Mutational analysis of a minibinder against a MarR-type domain protein

The target was an HTH marR-type domain-containing protein from Gammaproteobacteria.

Target sequence: MSELNVVGLVKAVQQFERNVSTALMYSGLRIPQFRLLDSLDEIGEATVTEMSKRLGITRASASVMINELIRSGLLVVNENESDRRSFQIHISEHGRSKLNVGRKDLSVLRKELSSSLPDEMVEALNEFAGYYQPKR

Starting binder sequence: PTEEELRARNKRILDFMIETMKELDEEIEELEEEDDDDDEELEELRRRYARTLEIFGYIAVALIYGWINFVKNQ

Here is the predicted structure of the unmutated complex.
């Protein structure tokens, strides 16, 4: 009878997360911060609620991280007249600069991993990764 | 296992994962096109999609480092 090696899977995921974190060192961004900036840059502006949904985290967690990024000068709030809950958040010029460094950092890791794998694995992994992008 | 055997196994696993997601995506699309009282079935299928994708994500990472470790130890 086969049983899933849960501990082995955890080790693999932790290794991958560590490699991504190490790659991001020049940007100074943690993985969740990079994901937030990258997603926000793609859509332009969002509320805290919209960002929490896109990132798959609680609204409370998103709010804490967004406030930290505002304090660090990476995000800017555009307050609208009618509702503080609908305040739109934008990436600042400084935030975009850090995001671009982080994108360059990850491109190095991408090239290293791609060269370490058979081409057919890279192709299949890229096709599979497409299912993580929202279609609906 | 030999390198060729591992390549073939990894390809087969990845192909299965992709086909599984494709089938689930198609089933969801079919139910979304039906404008009737099947919200419960659709929501269960969406939960199954999300769970399957999460598990397959772990497996994909394991295949990456499984291959890298295998090559390093040759």
């Amino acid at each position: 009878m086969s049983e899933l090696n849960v501990v082995g899977l955890v080790k693999a995921v932790q290794q991958f997360e560590r490699n991504v974190s190490t790659a991001l060192m020049y940007s100074g961004l943690r993985i969740p911060q990079f994901r937030l900036l990258d997603s926000l840059d793609e859509i332009g502006e969002a509320t805290v609620t919209e960002m929490s949904k896109r990132l798959g985290i609680t609204r409370a967690s998103a709010s804490v991280m967004i406030n930290e990024l505002i304090r660090s000068g990476l995000l800017v709030v555009n307050e609208n007249e009618s509702d503080r809950r609908s305040f739109q958040i934008h990436i600042s010029e400084h935030g975009r600069s850090k995001l671009n460094v982080g994108r360059k950092d990850l491109s190095v890791l991408r090239k290293e991993l791609s060269s370490s794998l058979p081409d057919e694995m890279v192709e299949a992994l890229n096709e599979f990764a497409g299912y993580y992008q929202p279609k609906r | 296992p030999t390198e060729e055997e591992l390549r073939a196994r990894n390809k087969r696993i990845l192909d299965f994962m992709i086909e599984t997601m494709k089938e689930l995506d198609e089933e969801i699309e079919e139910l979304e096109e039906e404008d009737d009282d099947d919200d419960e079935e659709l929501e269960e299928l969406r939960r199954r999609y999300a769970r399957t994708l999460e598990i397959f994500g772990y497996i994909a990472v394991a295949l990456i480092y499984g291959w890298i470790n295998f090559v390093k130890n040759q």

All structures and binding effects described here were predicted by computation, and none was measured experimentally.

1. The mutations p.Ile28Val and p.Leu53Phe together improved the modelled interface. In the binder's second helix, Leu53 had lain against target Phe128, Tyr131 and Tyr132. Phe53 kept these neighbours and reached Ala129, although the backbone hydrogen bonds to Tyr132 were lost. In the first helix, Val28 met target Arg136, whereas isoleucine had had no stable partner. A ring plausibly suited the aromatic patch, but neither mutation was tested alone. This mutant became the current lead.

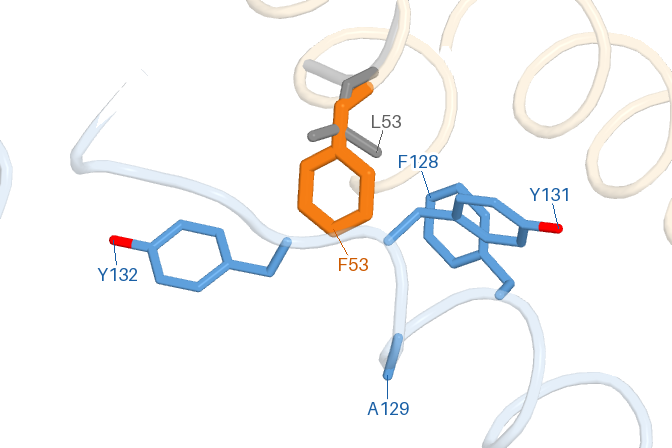
The p.Leu53Phe site with target Phe128, Ala129, Tyr131 and Tyr132, showing the old side chain in gray, the new one in orange and target residues in blue. Dashes in these pictures mark polar contacts in a single prediction; the description keeps to bonds found in a majority of the models.

2. With p.Lys22Arg, p.Tyr58Ala and p.Trp67Tyr, the modelled interface improved. Binder Tyr67 stayed against target Leu117 and Pro118, but lacked the tryptophan's contact with Met121 and its hydrogen bond to the Ser116 backbone. Ala58 rested on target Leu9, where the tyrosine had met Val13, and binder residue 22 still only grazed target Tyr131. The contacts did not explain the gain, though smaller side chains may have let the second helix settle more comfortably. All three mutations were carried forward.

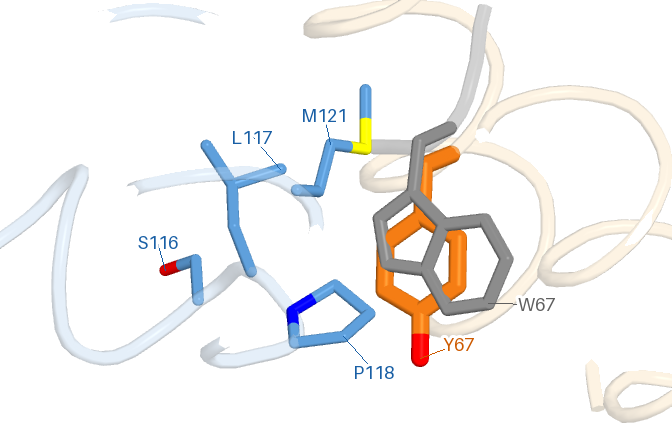
The p.Trp67Tyr mutation beside target Ser116, Leu117, Pro118 and Met121.

3. Combining p.Arg7Tyr, p.Glu29Asn and p.Tyr65Asn made the modelled interface deteriorate. Binder Tyr7 replaced a salt bridge to target Glu120 with a hydrogen bond and additional packing. Binder Tyr65 had covered target Gln15 and Phe16 and bonded to Asn19, whereas Asn65 only bonded to the Ala12 backbone. A new hydrogen bond from binder Asn29 to target Arg136 apparently could not offset the missing charge pair and ring.

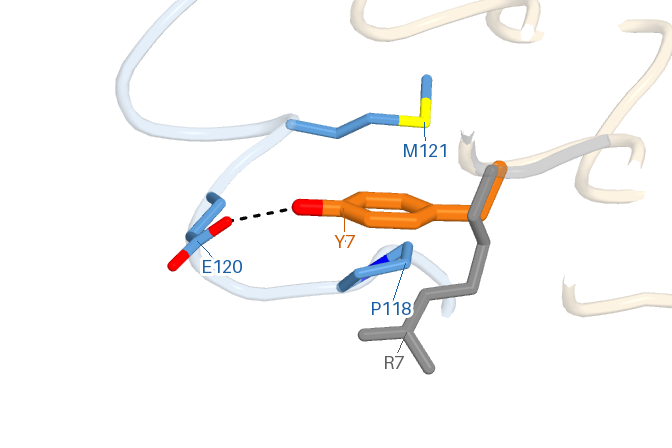
The p.Arg7Tyr mutation near target Pro118, Glu120 and Met121.

4. The mutant carrying p.Phe53Leu and p.Leu63Phe deteriorated sharply, with no reliable modelled interface remaining. The first mutation removed the ring lying among target Phe128, Ala129, Tyr131 and Tyr132, and the second enlarged a binder residue that scarcely reached target Met121. Since the starting design had docked with Leu53, crowding at position 63 was a plausible, unproven cause.

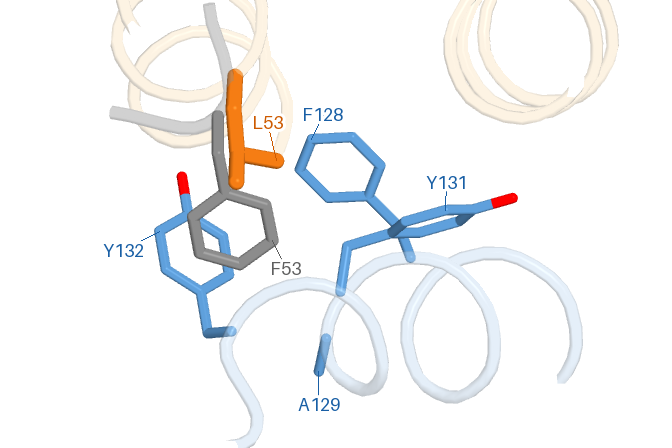
The p.Phe53Leu site with target Phe128, Ala129, Tyr131 and Tyr132.

5. The modelled interface deteriorated under p.Leu14Phe and p.Arg22Glu. In the binder's first helix, Phe14 met the same target residues as leucine had, Met121, Ala124 and Leu125, while Glu22 remained at the margin of target Tyr131. The contacts offered no clear explanation, although the rigid ring may have fitted less well or the charge reversal may have been unfavourable.

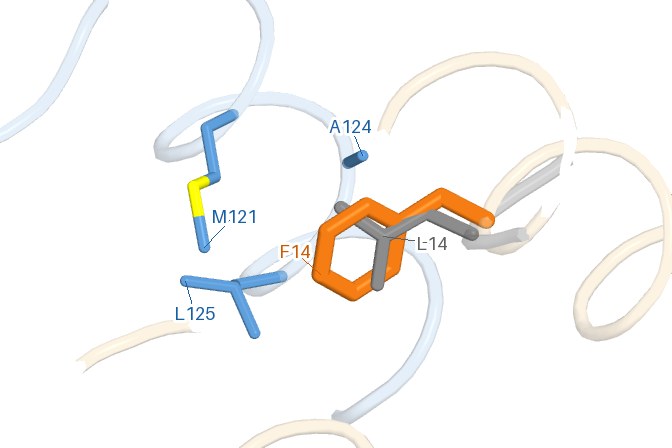
The p.Leu14Phe mutation against target Met121, Ala124 and Leu125.

6. Introducing p.Asn10Leu and p.Ile59Val caused a severe deterioration of the modelled interface, and the binder could not be placed with confidence. In the current lead, binder Asn10 lay against target Met121 and binder Ile59 against target Leu9. Shortening Ile59 may have loosened that hydrophobic contact, and Leu10 could not hydrogen-bond through its side chain as asparagine can, but the effects were inseparable.

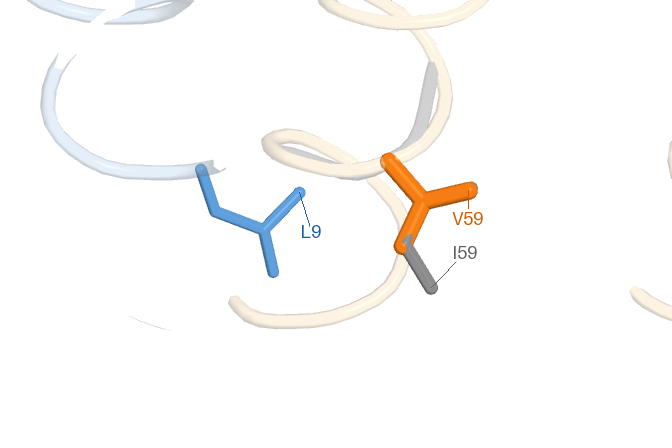
The p.Ile59Val site beside target Leu9.

7. After p.Val28Ile, p.Val61Ile and p.Tyr67Leu, the modelled interface deteriorated markedly. Binder residue 28 still touched target Arg136, and Ile61 added target Val13 to the valine's partners, Ala12 and Phe16. Binder Leu67 retained target Pro118 but lost Leu117, and the salt bridge from binder Arg7 to target Glu120 disappeared. Both aromatic residues tried at position 67 had reached Leu117, suggesting that a broad ring spanned this loop better.

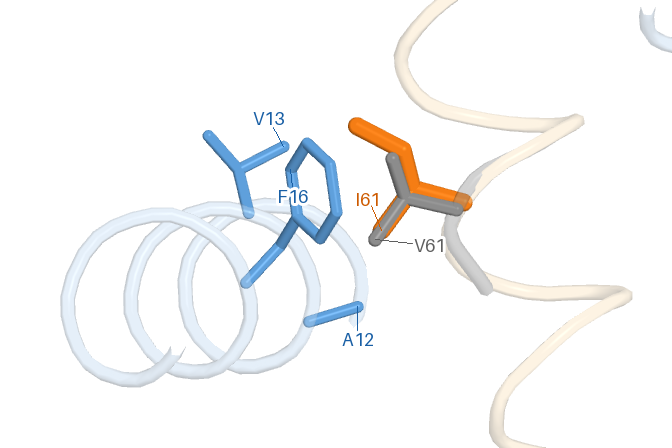
The p.Val61Ile mutation with target Ala12, Val13 and Phe16.

8. The pair p.Arg46Asp and p.Ile64Leu left the modelled interface essentially unchanged. Binder Asp46 formed a salt bridge with target Arg136, against which the arginine had merely rested. Binder Leu64 kept target Leu117 but lost Leu125. A gain and a loss may have cancelled, or both may have been minor, and the current lead was retained.

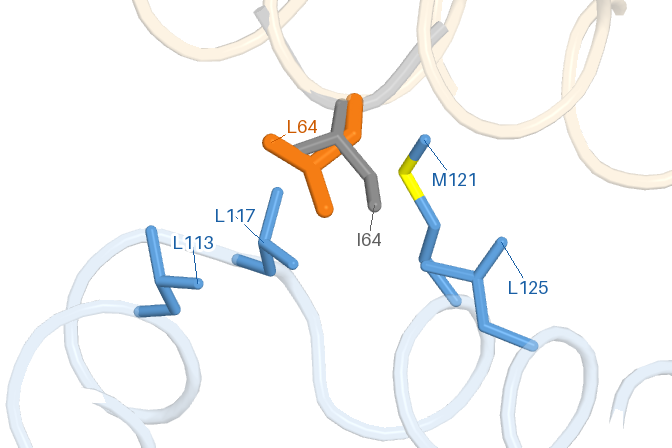
The p.Ile64Leu mutation among target Leu113, Leu117, Met121 and Leu125.

9. A mutant bearing p.Asp25Val, p.Glu32Arg and p.Tyr49Ile showed a deterioration in the modelled interface. Binder Val25 still lay on target Tyr131 but lost the aspartate's salt bridge and backbone hydrogen bond to Arg136. Binder Ile49 lacked the tyrosine's bond to the Tyr131 backbone and its contact with Arg136, and Arg32 found no lasting partner. Removing two acids and adding a positive charge probably made this region less welcoming to the target's terminal arginine.

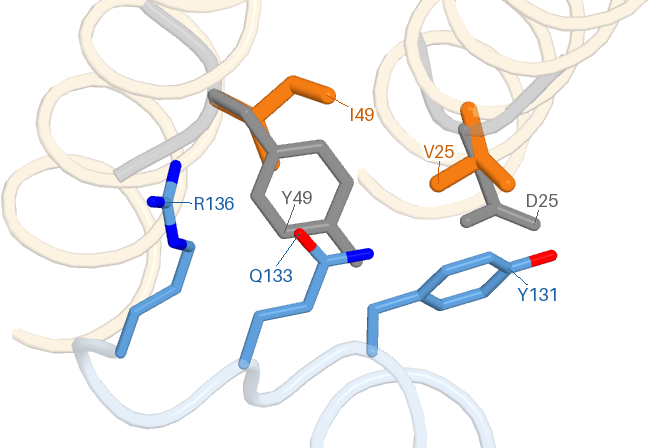
The p.Asp25Val and p.Tyr49Ile mutations near target Tyr131, Gln133 and Arg136.

10. When p.Arg7Ser, p.Arg22Lys and p.Ile68Trp were combined, the modelled interface deteriorated. Binder Trp68 kept target Ser116 and Leu117, reached Leu113 and hydrogen-bonded to Ser116, while Lys22 settled against target Tyr131. Binder Ser7, however, lost target Pro118 and held Glu120 only through a hydrogen bond. The missing salt bridge may have outweighed the added contacts.

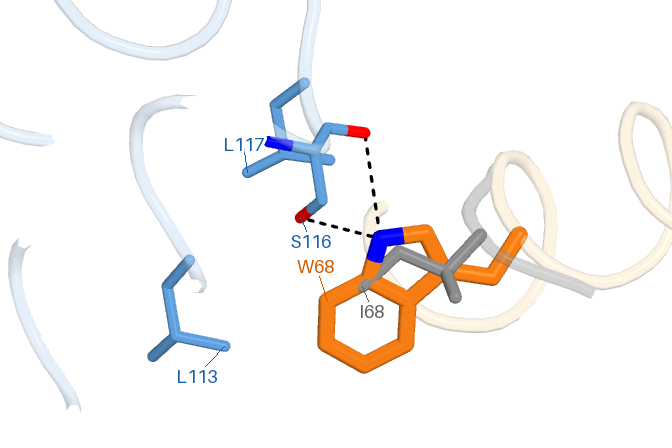
The p.Ile68Trp mutation beside target Leu113, Ser116 and Leu117.

11. With p.Arg7His and p.Tyr49Asn, the modelled interface deteriorated greatly. Binder His7, shorter than arginine and largely uncharged, kept target Pro118 but formed no salt bridge with Glu120. Binder Asn49 only brushed target Gln133, giving up the tyrosine's hold on the Tyr131 backbone and Arg136. Binder Asp25 and Val28 also lost Arg136, so the polar anchors at both ends of the interface appeared to have weakened together.

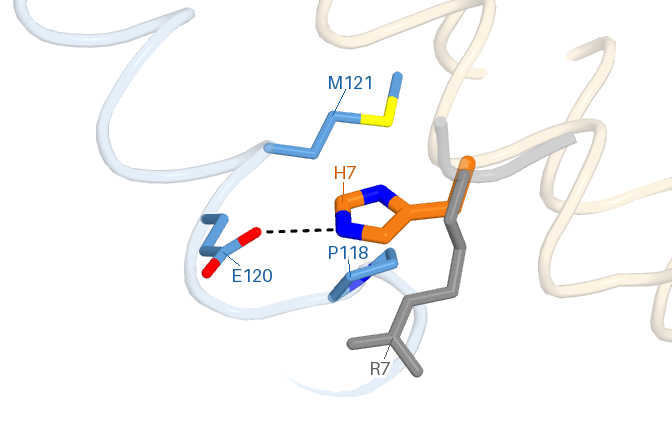
The p.Arg7His mutation with target Pro118, Glu120 and Met121.

12. The conservative mutations p.Met21Ile and p.Val61Ile made the modelled interface deteriorate. Binder Ile21 kept the methionine's partners, target Phe128 and Tyr131, and Ile61 again extended to target Val13. Neither lost a neighbour, so the cause was unclear. A branched side chain may have adapted to the two rings less readily than flexible methionine, or position 61 may have lacked room.

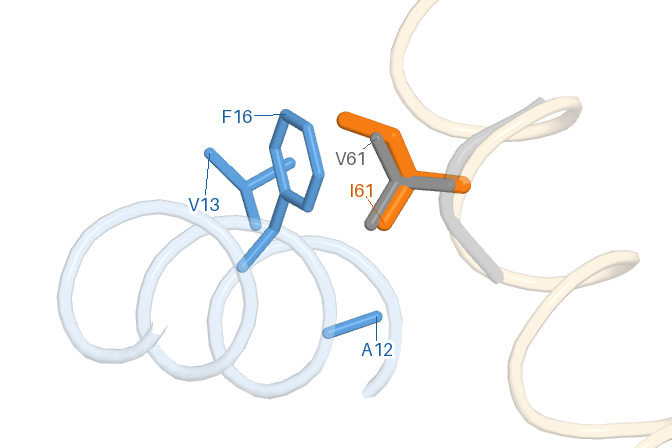
The p.Val61Ile site facing target Ala12, Val13 and Phe16.

13. The mutations p.Lys11Arg and p.Ile18Tyr produced a large deterioration, leaving the modelled interface without a dependable arrangement. Binder Lys11 had rested on target Glu120, and Ile18 on target Ala124, Glu127 and Phe128. Because arginine preserved the charge at position 11, the bulky tyrosine pressed against the target helix seemed the likelier cause.

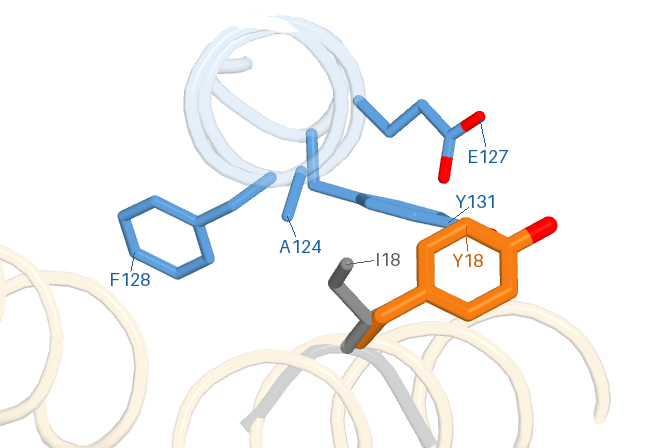
The p.Ile18Tyr site with target Ala124, Glu127, Phe128 and Tyr131.

14. Under p.Met17Tyr, p.Ile18Trp and p.Val61Ile, the modelled interface deteriorated drastically, and no trustworthy placement emerged. Binder Met17 and Ile18 had both lain against target Phe128, and Val61 against target Ala12 and Phe16. All three side chains grew, which suggested overpacking and agreed with the previous result for a ring at position 18.

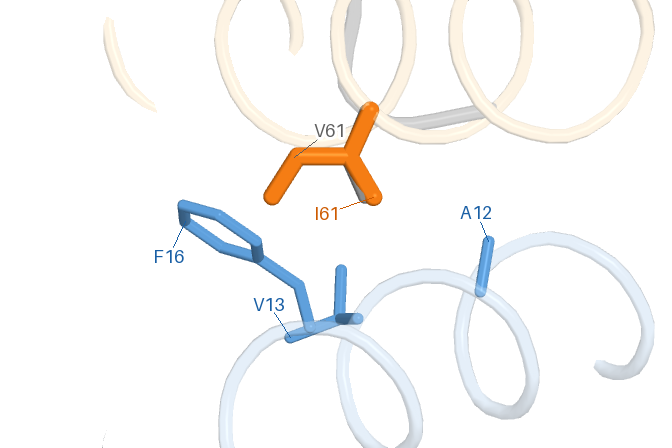
The p.Val61Ile mutation with target Ala12, Val13 and Phe16, shown with the mutant superposed on the earlier design's pose.

15. The modelled interface held about level with p.Arg46Lys and p.Phe53His. Binder Lys46 rested on target Arg136 as arginine had. Binder His53 lost target Ala129 but stayed against Phe128, Tyr131 and Tyr132, and hydrogen-bonded to the backbones of Phe128 and Tyr132. A smaller polar ring thus seemed able to trade packing for hydrogen bonds. The current lead stood.

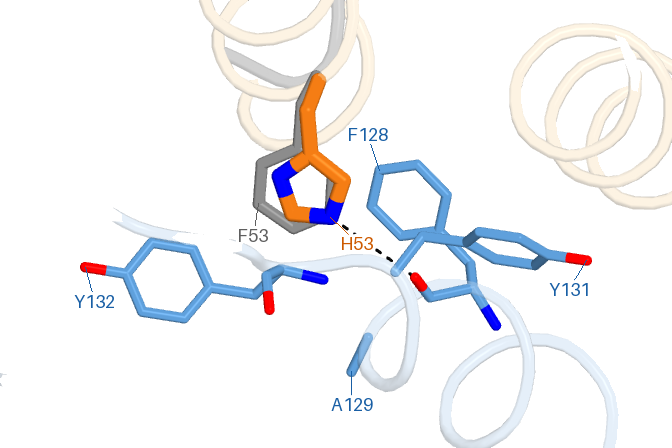
The p.Phe53His mutation among target Phe128, Ala129, Tyr131 and Tyr132.

16. Together, p.Val61Phe and p.Leu63Tyr led to a steep deterioration of the modelled interface. Binder Phe61 reached target Val13 as well as Ala12 and Phe16, while Tyr63, like leucine, hardly met target Met121. Lost contacts therefore did not account for the result. Every enlargement at either position had accompanied a decline, consistent with limited space, although none was tested alone.

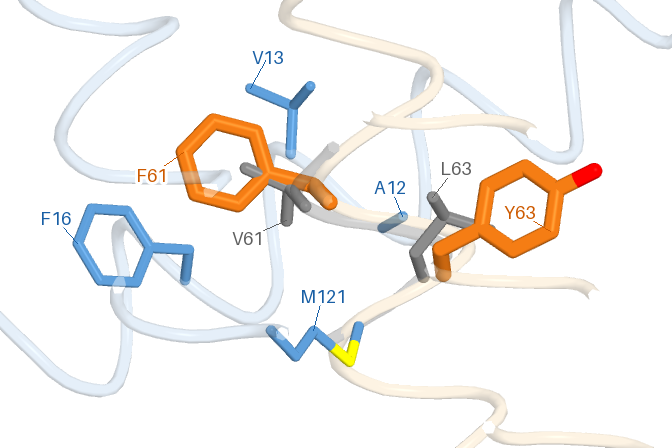
The p.Val61Phe and p.Leu63Tyr mutations with target Ala12, Val13, Phe16 and Met121.

17. With p.Arg51Glu and p.Ala62Ser, the modelled interface improved. Binder residue 51 had no persistent target partner before or after, and Ser62, like alanine, only skimmed target Leu9 and Ala12. Binder Asp25 lost its backbone hydrogen bond to target Arg136. The contacts left the gain unexplained, and an indirect effect of charge or helix positioning was possible. Both mutations were kept.

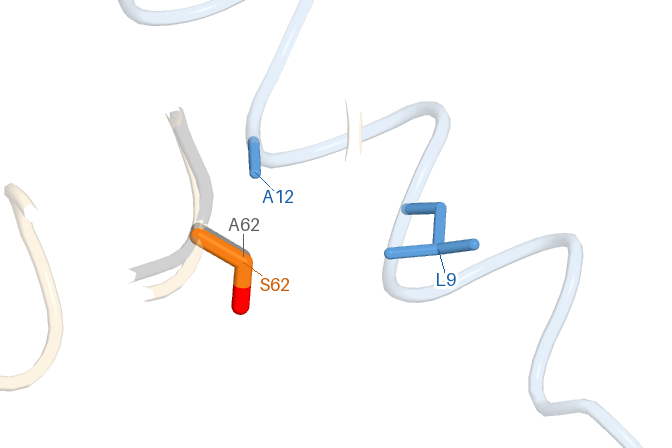
The p.Ala62Ser mutation near target Leu9 and Ala12.

Mutant 17 was the best design overall, with a confidently modelled interface that was greatly improved over the start. It carried p.Lys22Arg, p.Ile28Val, p.Arg51Glu, p.Leu53Phe, p.Tyr58Ala, p.Ala62Ser and p.Trp67Tyr.

Final binder sequence: PTEEELRARNKRILDFMIETMRELDEEVEELEEEDDDDDEELEELRRRYAETFEIFGAIAVSLIYGYINFVKNQ

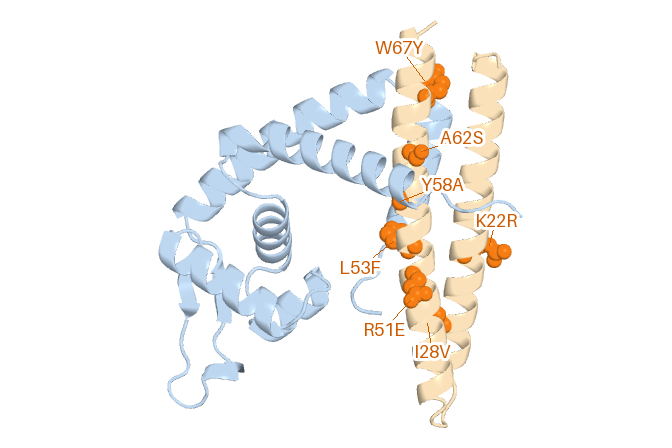
The whole final complex, with the target in pale blue, the binder in pale orange and side chains that differ from the start as orange spheres.

The predictions favoured a closely fitted hydrophobic centre. Binder Leu14, Met17, Ile18, Met21 and Phe56 covered the target helix from Met121 to Tyr131, and a ring at position 53, phenylalanine or histidine, suited the patch around target Phe128 and Tyr132. Binder Ala58, Ile59 and Val61 met target Leu9, Ala12 and Phe16, with Tyr65 spanning Gln15, Phe16 and Asn19. Binder Ile64, Tyr67 and Ile68 gathered around target Leu117, where an aromatic residue at position 67 appeared preferable.

At the edges, the predictions favoured complementary polar groups: binder Arg7 paired with target Glu120, binder Asp25 with target Arg136, and binder Tyr49 bonded to the target Tyr131 backbone. They argued against removing these anchors, or adding bulk at binder positions 14, 17, 18, 61 and 63, even where it brought extra contacts. Because every mutant combined several mutations, these preferences remained inferences from the models.